The target is a HicB family antitoxin of a type II toxin-antitoxin system from Aliikangiella, possibly just one domain of it.

Target sequence (residues written without a prefix): MLIYKGFIGQIDYDSETHRLVGEVVNSVDLLEFDGNSAEEIKLNFQRCVDEYLDFQKEMIGVSPTPFVGNFTICLSTDKQDKVIKAAQSQGESVSHWLNRRVDSYLSRYFSKKIA

Starting antibody Fv (heavy chain H: and light chain L:, each numbered sequentially): VH: EVQLQESGPSLVKPSQTLSLTCSVTGDLGFSNYHSWIRKFPGNKLEYMGYISYGGRTKYHPSLKSRISITRDTSKNQYYLQLNSVTTEDTATYYCARFLLVYWGQGTSVTVSS VL: DIVLTQSPATLSVTPGDSVSLSCRASQSVGEGLHWYQQKSHESPRLLIKYAMYLISGIPSRFSGSGSGTDFTLSINSVETEDFGMYFCQQSYKRPLTFGGGTKLEIK

Predicted complex (target, then binder):
């Protein structure tokens, strides 16, 4: 399992082609990558994510953020209003806005614990 | 400035195989899928399937038994093969790339005896 | 499969009118709903991605709203070049599906 900029890449082995194959499991869009070695598939995953983010920013002015499934959270009315206004000010959905903030925190958190 | 162009026969007989080519110019980058979409008479659109950069394919379940999407990366060409066609396969066929942002002009295919 | 139901099937208007086109999903698609325009003898053109994000180069008279199951494409002051078909498309769940379309035609 690979992690890059909040995106999660799940890797499998394709015995028919003898390649490592991968899929991003927490993106809104279908993103796949592959490689012939652990090093190559890691680089290709990062390249796939970078190109996806750059392309979307070019097309719509924002980069999509990743997500993993759906779950319900309870926020106070005041926090809900602030989140809605913040997302609108950046031209994003509430879901997209929130996912980006959580991803930023988790990236720092796991960078300290893993690296 | 990605450009896509579909080509192939405009008339195919029932029970034959429909073979189409999508030629791509302008962006030969690493990322993204090459998709085939068709539009039936009456303006109904169907996403047929895709081939990924690594050659993995995913097909609409209703077509899975008769569809094949392949490629030649050295020519930057992508191919659609649809076996055992019927008159219900009469449609305009499109190729598209970059999450359905870039579309070809489409090629009209009639299945008729 | 997620079914997208567009309404009305046909919308007849005079240039200068403002219109709204509806797309309803059979189950929640979050914000994974996109809008395309297709004019006669042309390929589909992406107008709006992720329910509300206007594609670069698309006129600002187009806008989108909604989330979950109910989505709207709005055209403020329709121009003659806007007549044609409009399709919604969801990318939330495989297989990717399109709505049946709304034809925008001159009254």
């Amino acid at each position: 399992m690979l992690i890059y900029k909040g995106f999660i890449g799940q890797i499998d082995y394709d015995s028919e082609t003898h390649r490592l194959v991968g899929e991003v499991v927490n993106s809104v869009d279908l993103l796949e990558f592959d490689g012939n070695s652990a090093e190559e598939i890691k680089l290709n995953f990062q390249r796939c994510v970078d190109e996806y983010l750059d392309f979307q920013k070019e097309m719509i002015g924002v980069s999509p953020t990743p997500f993993v499934g759906n779950f319900t959270i309870c926020l106070s009315t005041d926090k809900q209003d602030k989140v809605i206004k913040a997302a609108q000010s950046q031209g994003e959905s509430v879901s997209h806005w929130l996912n980006r903030r959580v991803d930023s925190y988790l990236s720092r958190y796991f960078s300290k614990k893993i690296a | 400035e990605v450009q896509l162009q579909e080509s192939g026969p405009s008339l195919v007989k029932p029970s034959q195989t429909l073979s189409l080519t999508c030629s791509v110019t302008g962006d030969l980058g690493f990322s993204n899928y090459h998709s085939w979409i068709r539009k039936f008479p009456g303006n109904k659109l169907e996403y047929m399937g895709y081939i990924s950069y690594g050659g993995r394919t995913k097909y609409h379940p209703s077509l899975k038994s008769r569809i094949s999407i392949t490629r030649d990366t050295s020519k930057n060409q992508y191919y659609l093969q649809l076996n055992s066609v019927t008159t219900e396969d009469t449609a305009t066929y499109y190729c598209a790339r970059f999450l359905l942002v870039y579309w070809g002009q489409g090629t009209s295919v009639t299945v008729s005896s | 499969d997620i079914v997208l139901t567009q309404s009305p099937a046909t919308l007849s208007v005079t240039p200068g009118d403002s219109v709204s086109l509806s797309c309803r999903a059979s189950q929640s698609v979050g914000e994974g709903l996109h809008w395309y325009q297709q004019k006669s003898h042309e390929s589909p053109r992406l107008l709006i991605k992720y329910a509300m994000y206007l594609i670069s180069g698309i006129p600002s008279r187009f806008s989108g709203s909604g989330s979950g199951t109910d989505f709207t494409l709005s055209i403020n002051s329709v121009e003659t070049e806007d007549f044609g078909m409009y399709f919604c498309q969801q990318s939330y769940k495989r297989p990717l599906t399109f709505g049946g379309g709304t034809k925008l035609e001159i009254k």

Nothing here is measured in a lab: every structure and every outcome is a computed prediction.

The first change is H:F98S, in CDR-H3, where H:Phe98 rests against the target's Phe55. As a result, predicted affinity increases, and this variant becomes the current lead. The much smaller serine still touches Phe55. An aromatic ring therefore seems unnecessary here, although the contacts do not explain the gain.

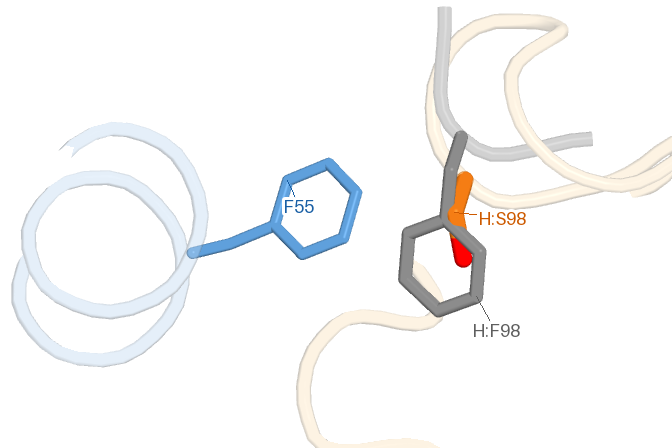
H:F98S beside the target's Phe55, with the old side chain in gray, the new one in orange and target residues in blue. In every panel, a dashed line is a polar contact in that particular model; the text follows the consensus of the predictions, so the two can differ.

Next, L:Y50H and L:M52H enter CDR-L2 together. L:Tyr50 contacts Val28, Asp29, Gln56 and Ile60 and hydrogen-bonds to Asp29, Tyr52 and Gln56, while L:Met52 only grazes the target. The computed verdict is inconsequential, so the current lead stays. L:His50 gives up Tyr52 and Ile60, and L:His52 finds no stable partner. Keeping the Val28 contact and the bonds to Asp29 and Gln56 may be enough.

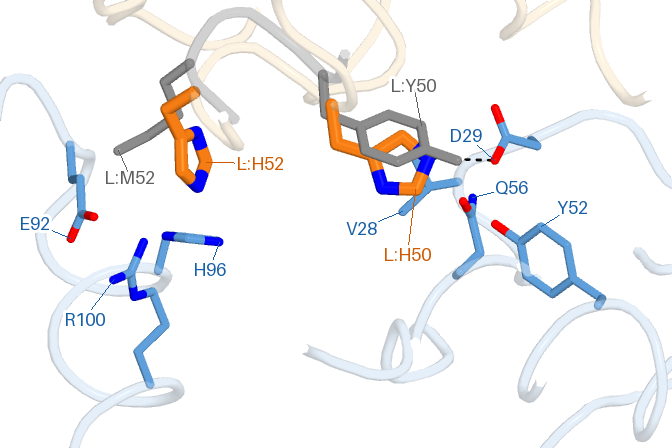
L:Y50H and L:M52H, with target residues including Val28, Asp29, Tyr52 and Gln56.

H:S52L replaces a CDR-H2 serine that only brushes Glu32 and Asp34. Against the current lead, the prediction comes out equivalent, and the change is not kept. Leucine lies along the target strand at Glu32, Phe33 and Asp34. Elsewhere, H:Ser31 and H:Asn32 gain bonds to Glu51, H:Phe30 trades Tyr52 and Phe55 for Arg47, and H:Leu99 leaves Asp29. Gains and losses plausibly cancel.

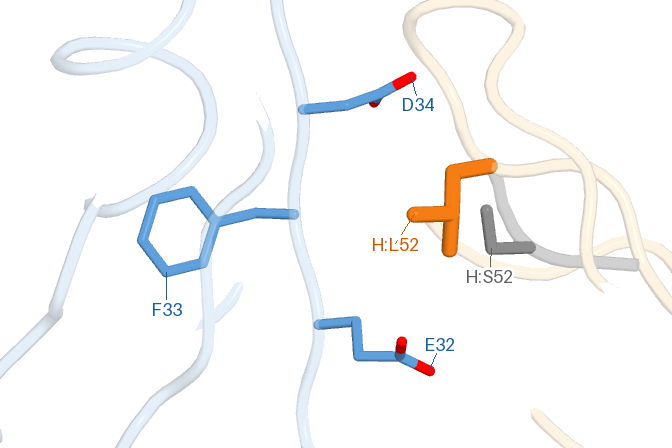
H:S52L with the target's Glu32, Phe33 and Asp34.

Another variant combines H:S52Q, H:G55D and L:Y53F. H:Ser52 and H:Gly55 sit at the edge of contact with Asp34, while L:Tyr53 leans on Ile60 and Val62 and hydrogen-bonds to His96. Once these changes are introduced, the modelled interaction weakens, and they are dropped. H:Gln52 bonds to the Glu32 backbone, H:Asp55 holds no contact, and L:Phe53 keeps its packing without the His96 bond. A carboxylate near Asp34 could be repelled, but this variant cannot separate the three effects.

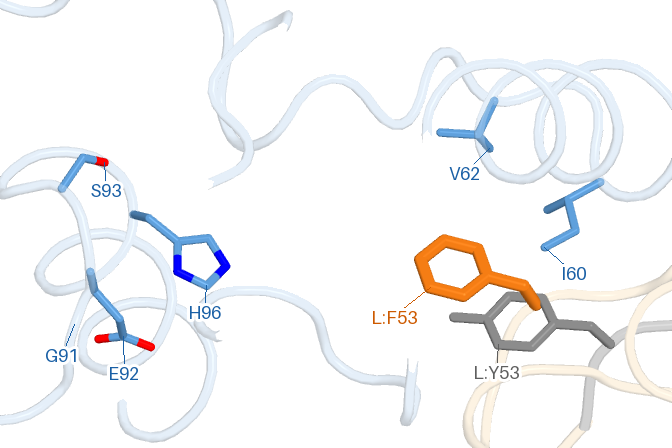
L:Y53F, with target residues including Ile60, Val62 and His96.

H:L99F enlarges a CDR-H3 residue that sits against Asp29 and Tyr52. The model suggests that it leaves recognition of the target about the same, so the current lead stands. The ring keeps both neighbours and adds Leu31 and Phe55. There is evidently room for it, but more contact does not automatically mean a better design.

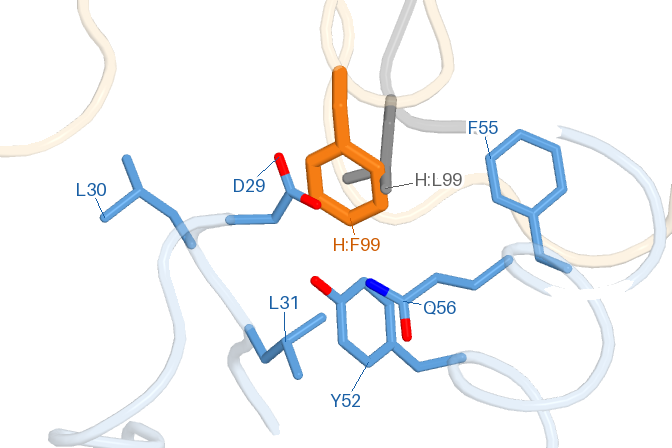
H:L99F, with target residues including Asp29, Leu31, Tyr52 and Phe55.

L:Y53R puts a positive charge in place of the tyrosine that meets Ile60, Val62 and His96. With this change, predicted affinity holds, and the current lead is retained. Arginine touches only Ile60, probably through the aliphatic part of its side chain. The other two contacts appear dispensable.

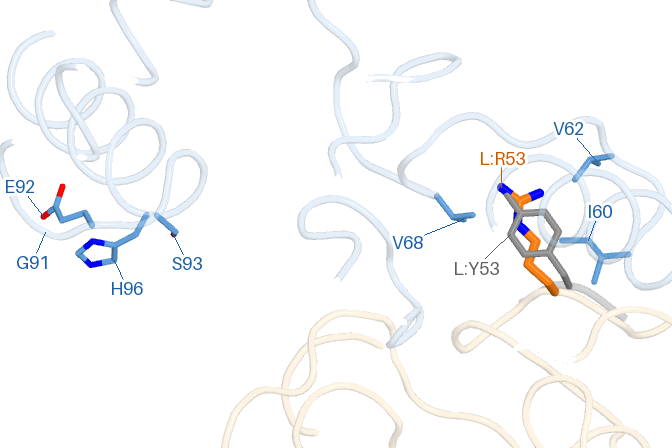
L:Y53R, with target residues including Ile60, Val62 and His96.

H:L99H tries a polar ring where leucine meets Asp29 and Tyr52. The modelled effect is negligible, and the change is set aside. Histidine keeps only Asp29, while nearby H:Val101 picks up Met59. With leucine, phenylalanine and histidine faring alike, the position seems permissive in this background.

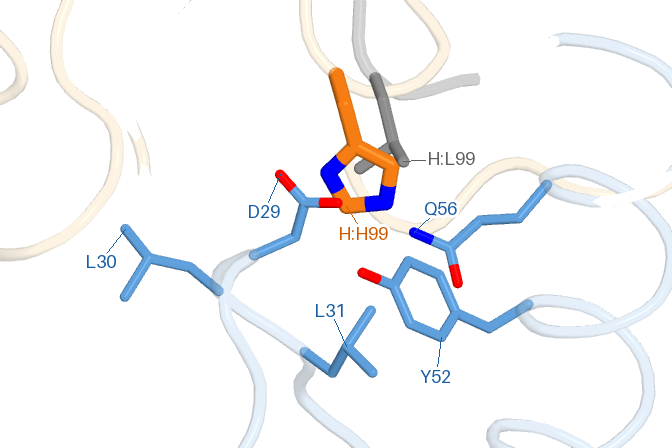
H:L99H, with target residues including Asp29, Leu31 and Tyr52.

Now L:Y53F comes alone, removing the hydroxyl from the ring that contacts Ile60, Val62 and His96. The prediction is level with the current lead, which stays. Phenylalanine retains just Ile60, as arginine does. This suggests that the earlier loss with H:S52Q and H:G55D arises from those heavy-chain changes, or from the combination.

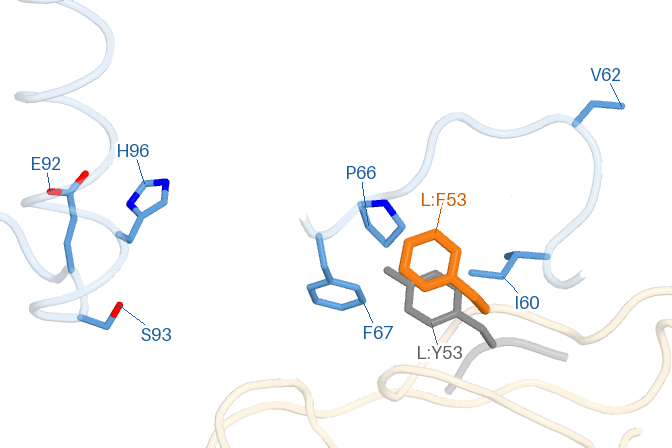
L:Y53F, with target residues including Ile60, Val62 and His96.

H:F30D is paired with L:L96I. In the current lead, H:Phe30 of CDR-H1 nestles among Leu31, Glu51, Tyr52 and Phe55, whereas L:Leu96 of CDR-L3 hardly reaches Leu30. With both introduced, the predicted interaction weakens, and the pair is discarded. H:Asp30 loses hold of the target, L:Ile96 remains marginal, and H:Ser31 gains a bond to Glu51. Replacing a well-packed ring with an acid near Glu51 is the likelier cause, though it is not tested alone.

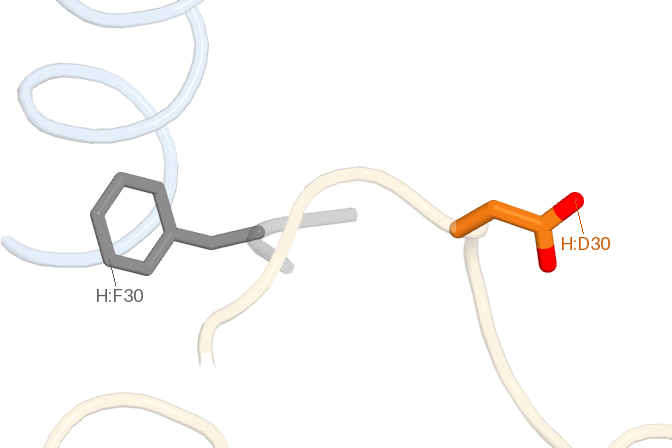
H:F30D, with the old binder laid onto the new pose and no target residue near enough to draw.

The next variant carries H:Y50A, L:G32D and L:L96R. H:Tyr50 of CDR-H2 both touches and hydrogen-bonds to Glu32, while L:Gly32 and L:Leu96 skim Val28 and Leu30, respectively. The model suggests that these changes hinder recognition, and none is kept. H:Ala50 and L:Arg96 make no lasting contact, and L:Asp32 stays peripheral. The pose shifts, breaking the salt bridges from L:Lys49 to Asp29 and from L:Arg94 to Glu32. H:Tyr33 and H:Ser52 now bond to Glu32, apparently without making up the loss. Either the missing tyrosine or the new charges could be responsible.

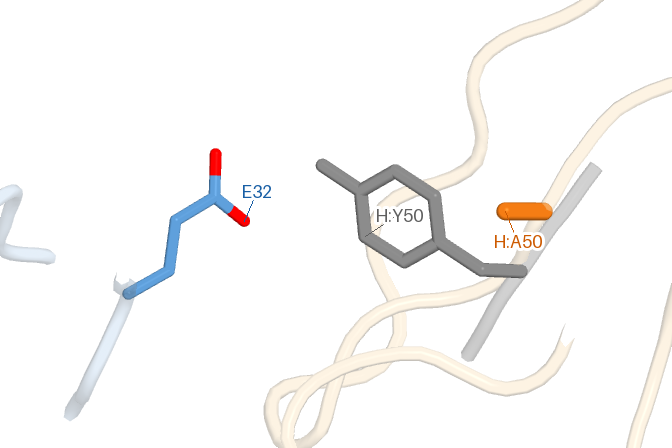
H:Y50A with the target's Glu32.

H:S52L and H:L99F return together, joined by L:M52S. The old H:Leu99 contacts Asp29 and Tyr52, while both old residues at position 52 have only glancing contacts. Predicted affinity increases greatly, making this variant the current lead. In a shifted pose, H:Leu52 covers Glu32, Phe33 and Asp34, H:Phe99 meets Leu31, Glu51, Tyr52 and Phe55, and L:Ser52 stays clear. H:Asn32 and H:Gly55 gain backbone hydrogen bonds to Glu51 and Asp34, respectively, while the L:Lys49 salt bridge disappears.

H:Phe30 again trades Tyr52 and Phe55 for Arg47, but now H:Phe99 covers the two aromatics it leaves. That could explain why two individually neutral changes succeed together, although L:M52S may also contribute.

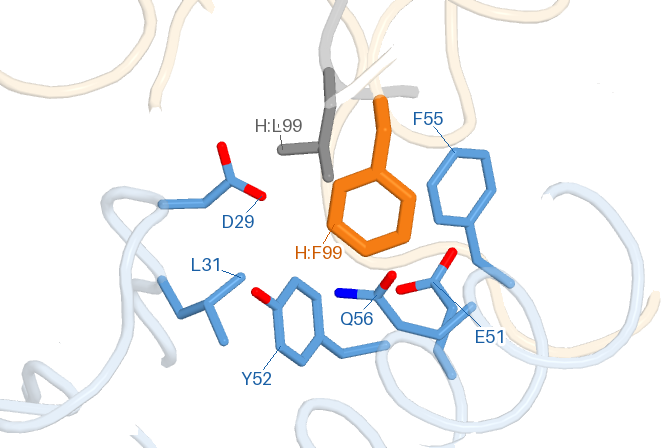
H:L99F, with target residues including Leu31, Glu51, Tyr52 and Phe55.

H:F30P is then combined with L:Y92V and L:R94K. H:Phe30 now rests on Arg47 and Glu51. In CDR-L3, L:Tyr92 brushes Val28 and Leu30, and L:Arg94 lies on Leu30 while forming a salt bridge with Glu32. The computed verdict is detrimental, so the current lead remains. Both light-chain replacements preserve their contacts, but H:Pro30 makes none, and new packing of H:Tyr53 on Asn44 and Arg47 seems insufficient to compensate. Suspicion again falls on losing H:Phe30, again without an isolated test.

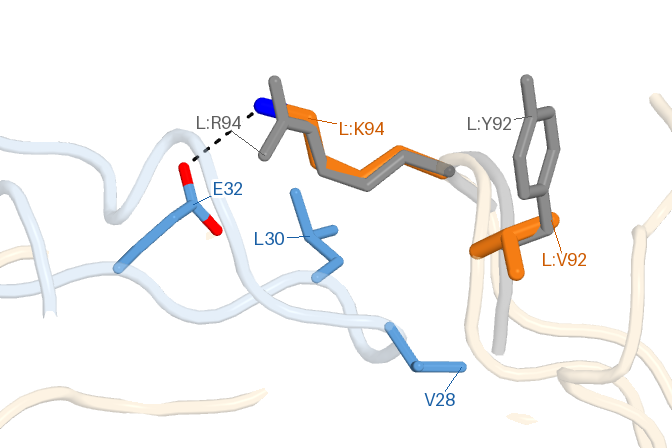
L:R94K and L:Y92V near the target's Val28, Leu30 and Glu32, with the old binder laid onto the new pose.

H:N32S shortens a CDR-H1 residue that hydrogen-bonds to the Glu32 backbone, touches Cys48 and bonds through its own backbone to Glu51. Compared with the current lead, the prediction is far worse, and asparagine stays. Serine keeps the backbone bond and adds another hydrogen bond to Glu51, but loses Glu32 and Cys48. It is probably too short to link the target's strand and helix as the asparagine does.

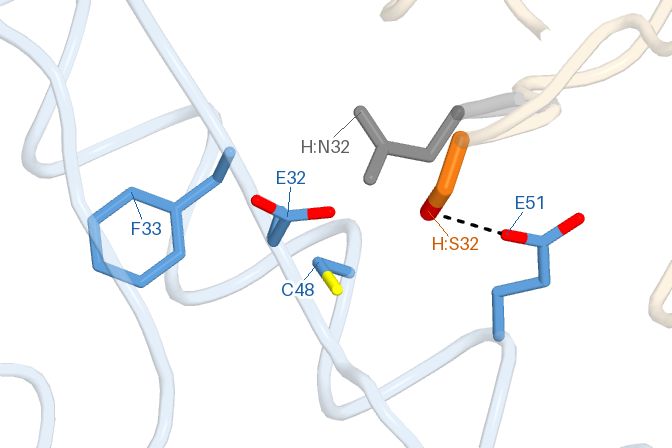
H:N32S with the target's Glu32, Phe33, Cys48 and Glu51.

L:L54F and L:Y92D alter two fringe residues, L:Leu54 beside Met59 and Ile60, and L:Tyr92 beside Val28 and Leu30. With both in place, the modelled interaction persists essentially unaltered, and neither is adopted. L:Phe54 remains marginal and L:Asp92 drops out of contact. L:Ile55 also loses Met59, and L:Ser91 its bond to Asp29, suggesting some slack on this side of the interface.

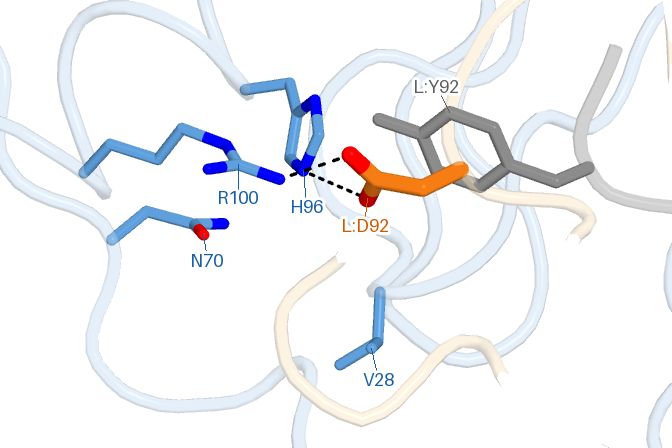
L:Y92D, with target residues including Val28 and His96.

H:R56A and H:K58R rearrange the charges of CDR-H2. H:Arg56 forms a salt bridge with Asp14, touches Val21 and Asp34, and bonds to Asp34 through its backbone, while H:Lys58 scarcely reaches Glu32. The model suggests that the pair enhances recognition, and it becomes the current lead. H:Ala56 keeps both Asp34 interactions, and H:Arg58 forms salt bridges with Asp14 and Glu32. H:Tyr53 also gains contact with Asn44, and L:Ser91 with Asp29. An arginine seems better placed where it can serve two acids, though neither change is tested separately.

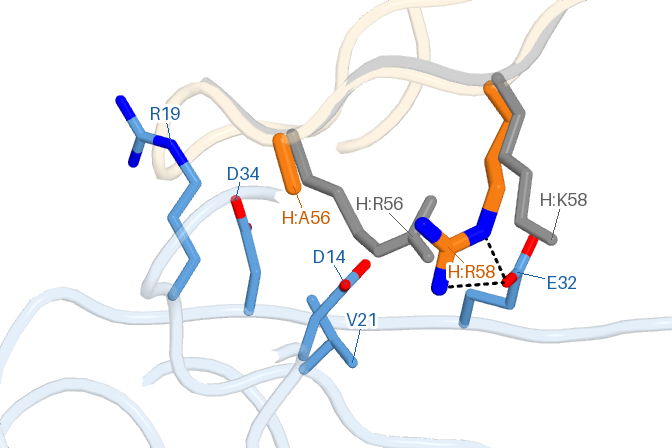
H:R56A and H:K58R with the target's Asp14, Arg19, Val21, Glu32 and Asp34.

This last variant is the best overall, with a confidently modelled interface and predicted binding far better than the start. It carries H:S52L, H:R56A, H:K58R, H:F98S, H:L99F and L:M52S.

Final sequence: VH: EVQLQESGPSLVKPSQTLSLTCSVTGDLGFSNYHSWIRKFPGNKLEYMGYILYGGATRYHPSLKSRISITRDTSKNQYYLQLNSVTTEDTATYYCARSFLVYWGQGTSVTVSS VL: DIVLTQSPATLSVTPGDSVSLSCRASQSVGEGLHWYQQKSHESPRLLIKYASYLISGIPSRFSGSGSGTDFTLSINSVETEDFGMYFCQQSYKRPLTFGGGTKLEIK

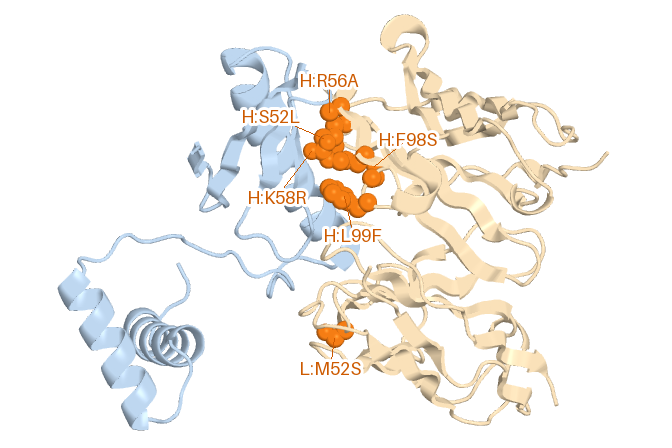
The final complex, with the target in pale blue, the binder in pale orange and side chains that differ from the start as orange spheres.

The predictions favor a binder that holds both the target's strand from Glu32 to Asp34 and its neighbouring helix. The clearest requirement is H:Asn32, whose amide side chain has the reach to link them. Along the strand, the favored arrangement has a hydrophobic H:Leu52, backbone hydrogen bonds to Asp34 from H:Gly54, H:Gly55 and H:Ala56, and a hydrogen bond to Glu32 from H:Tyr50. Positive side chains suit the acids here, with H:Arg58 meeting Asp14 and Glu32, and L:Arg94 also meeting Glu32.

On the helix, the predictions favor aromatic rings at H:Phe30 and H:Phe99, the latter in company with H:Leu52 and L:Ser52, and a small H:Ser98 beside Phe55. The light chain appears more forgiving: a hydrogen-bonding ring at L:50 serves Asp29 and Gln56, and L:53 accepts varied side chains that reach Ile60. Above all, the predictions argue against shortening H:Asn32 to serine. On the weaker evidence of combined changes, they also discourage removing the rings of H:Phe30 or H:Tyr50, or placing acids at H:30 or H:55, near the target's own carboxylates.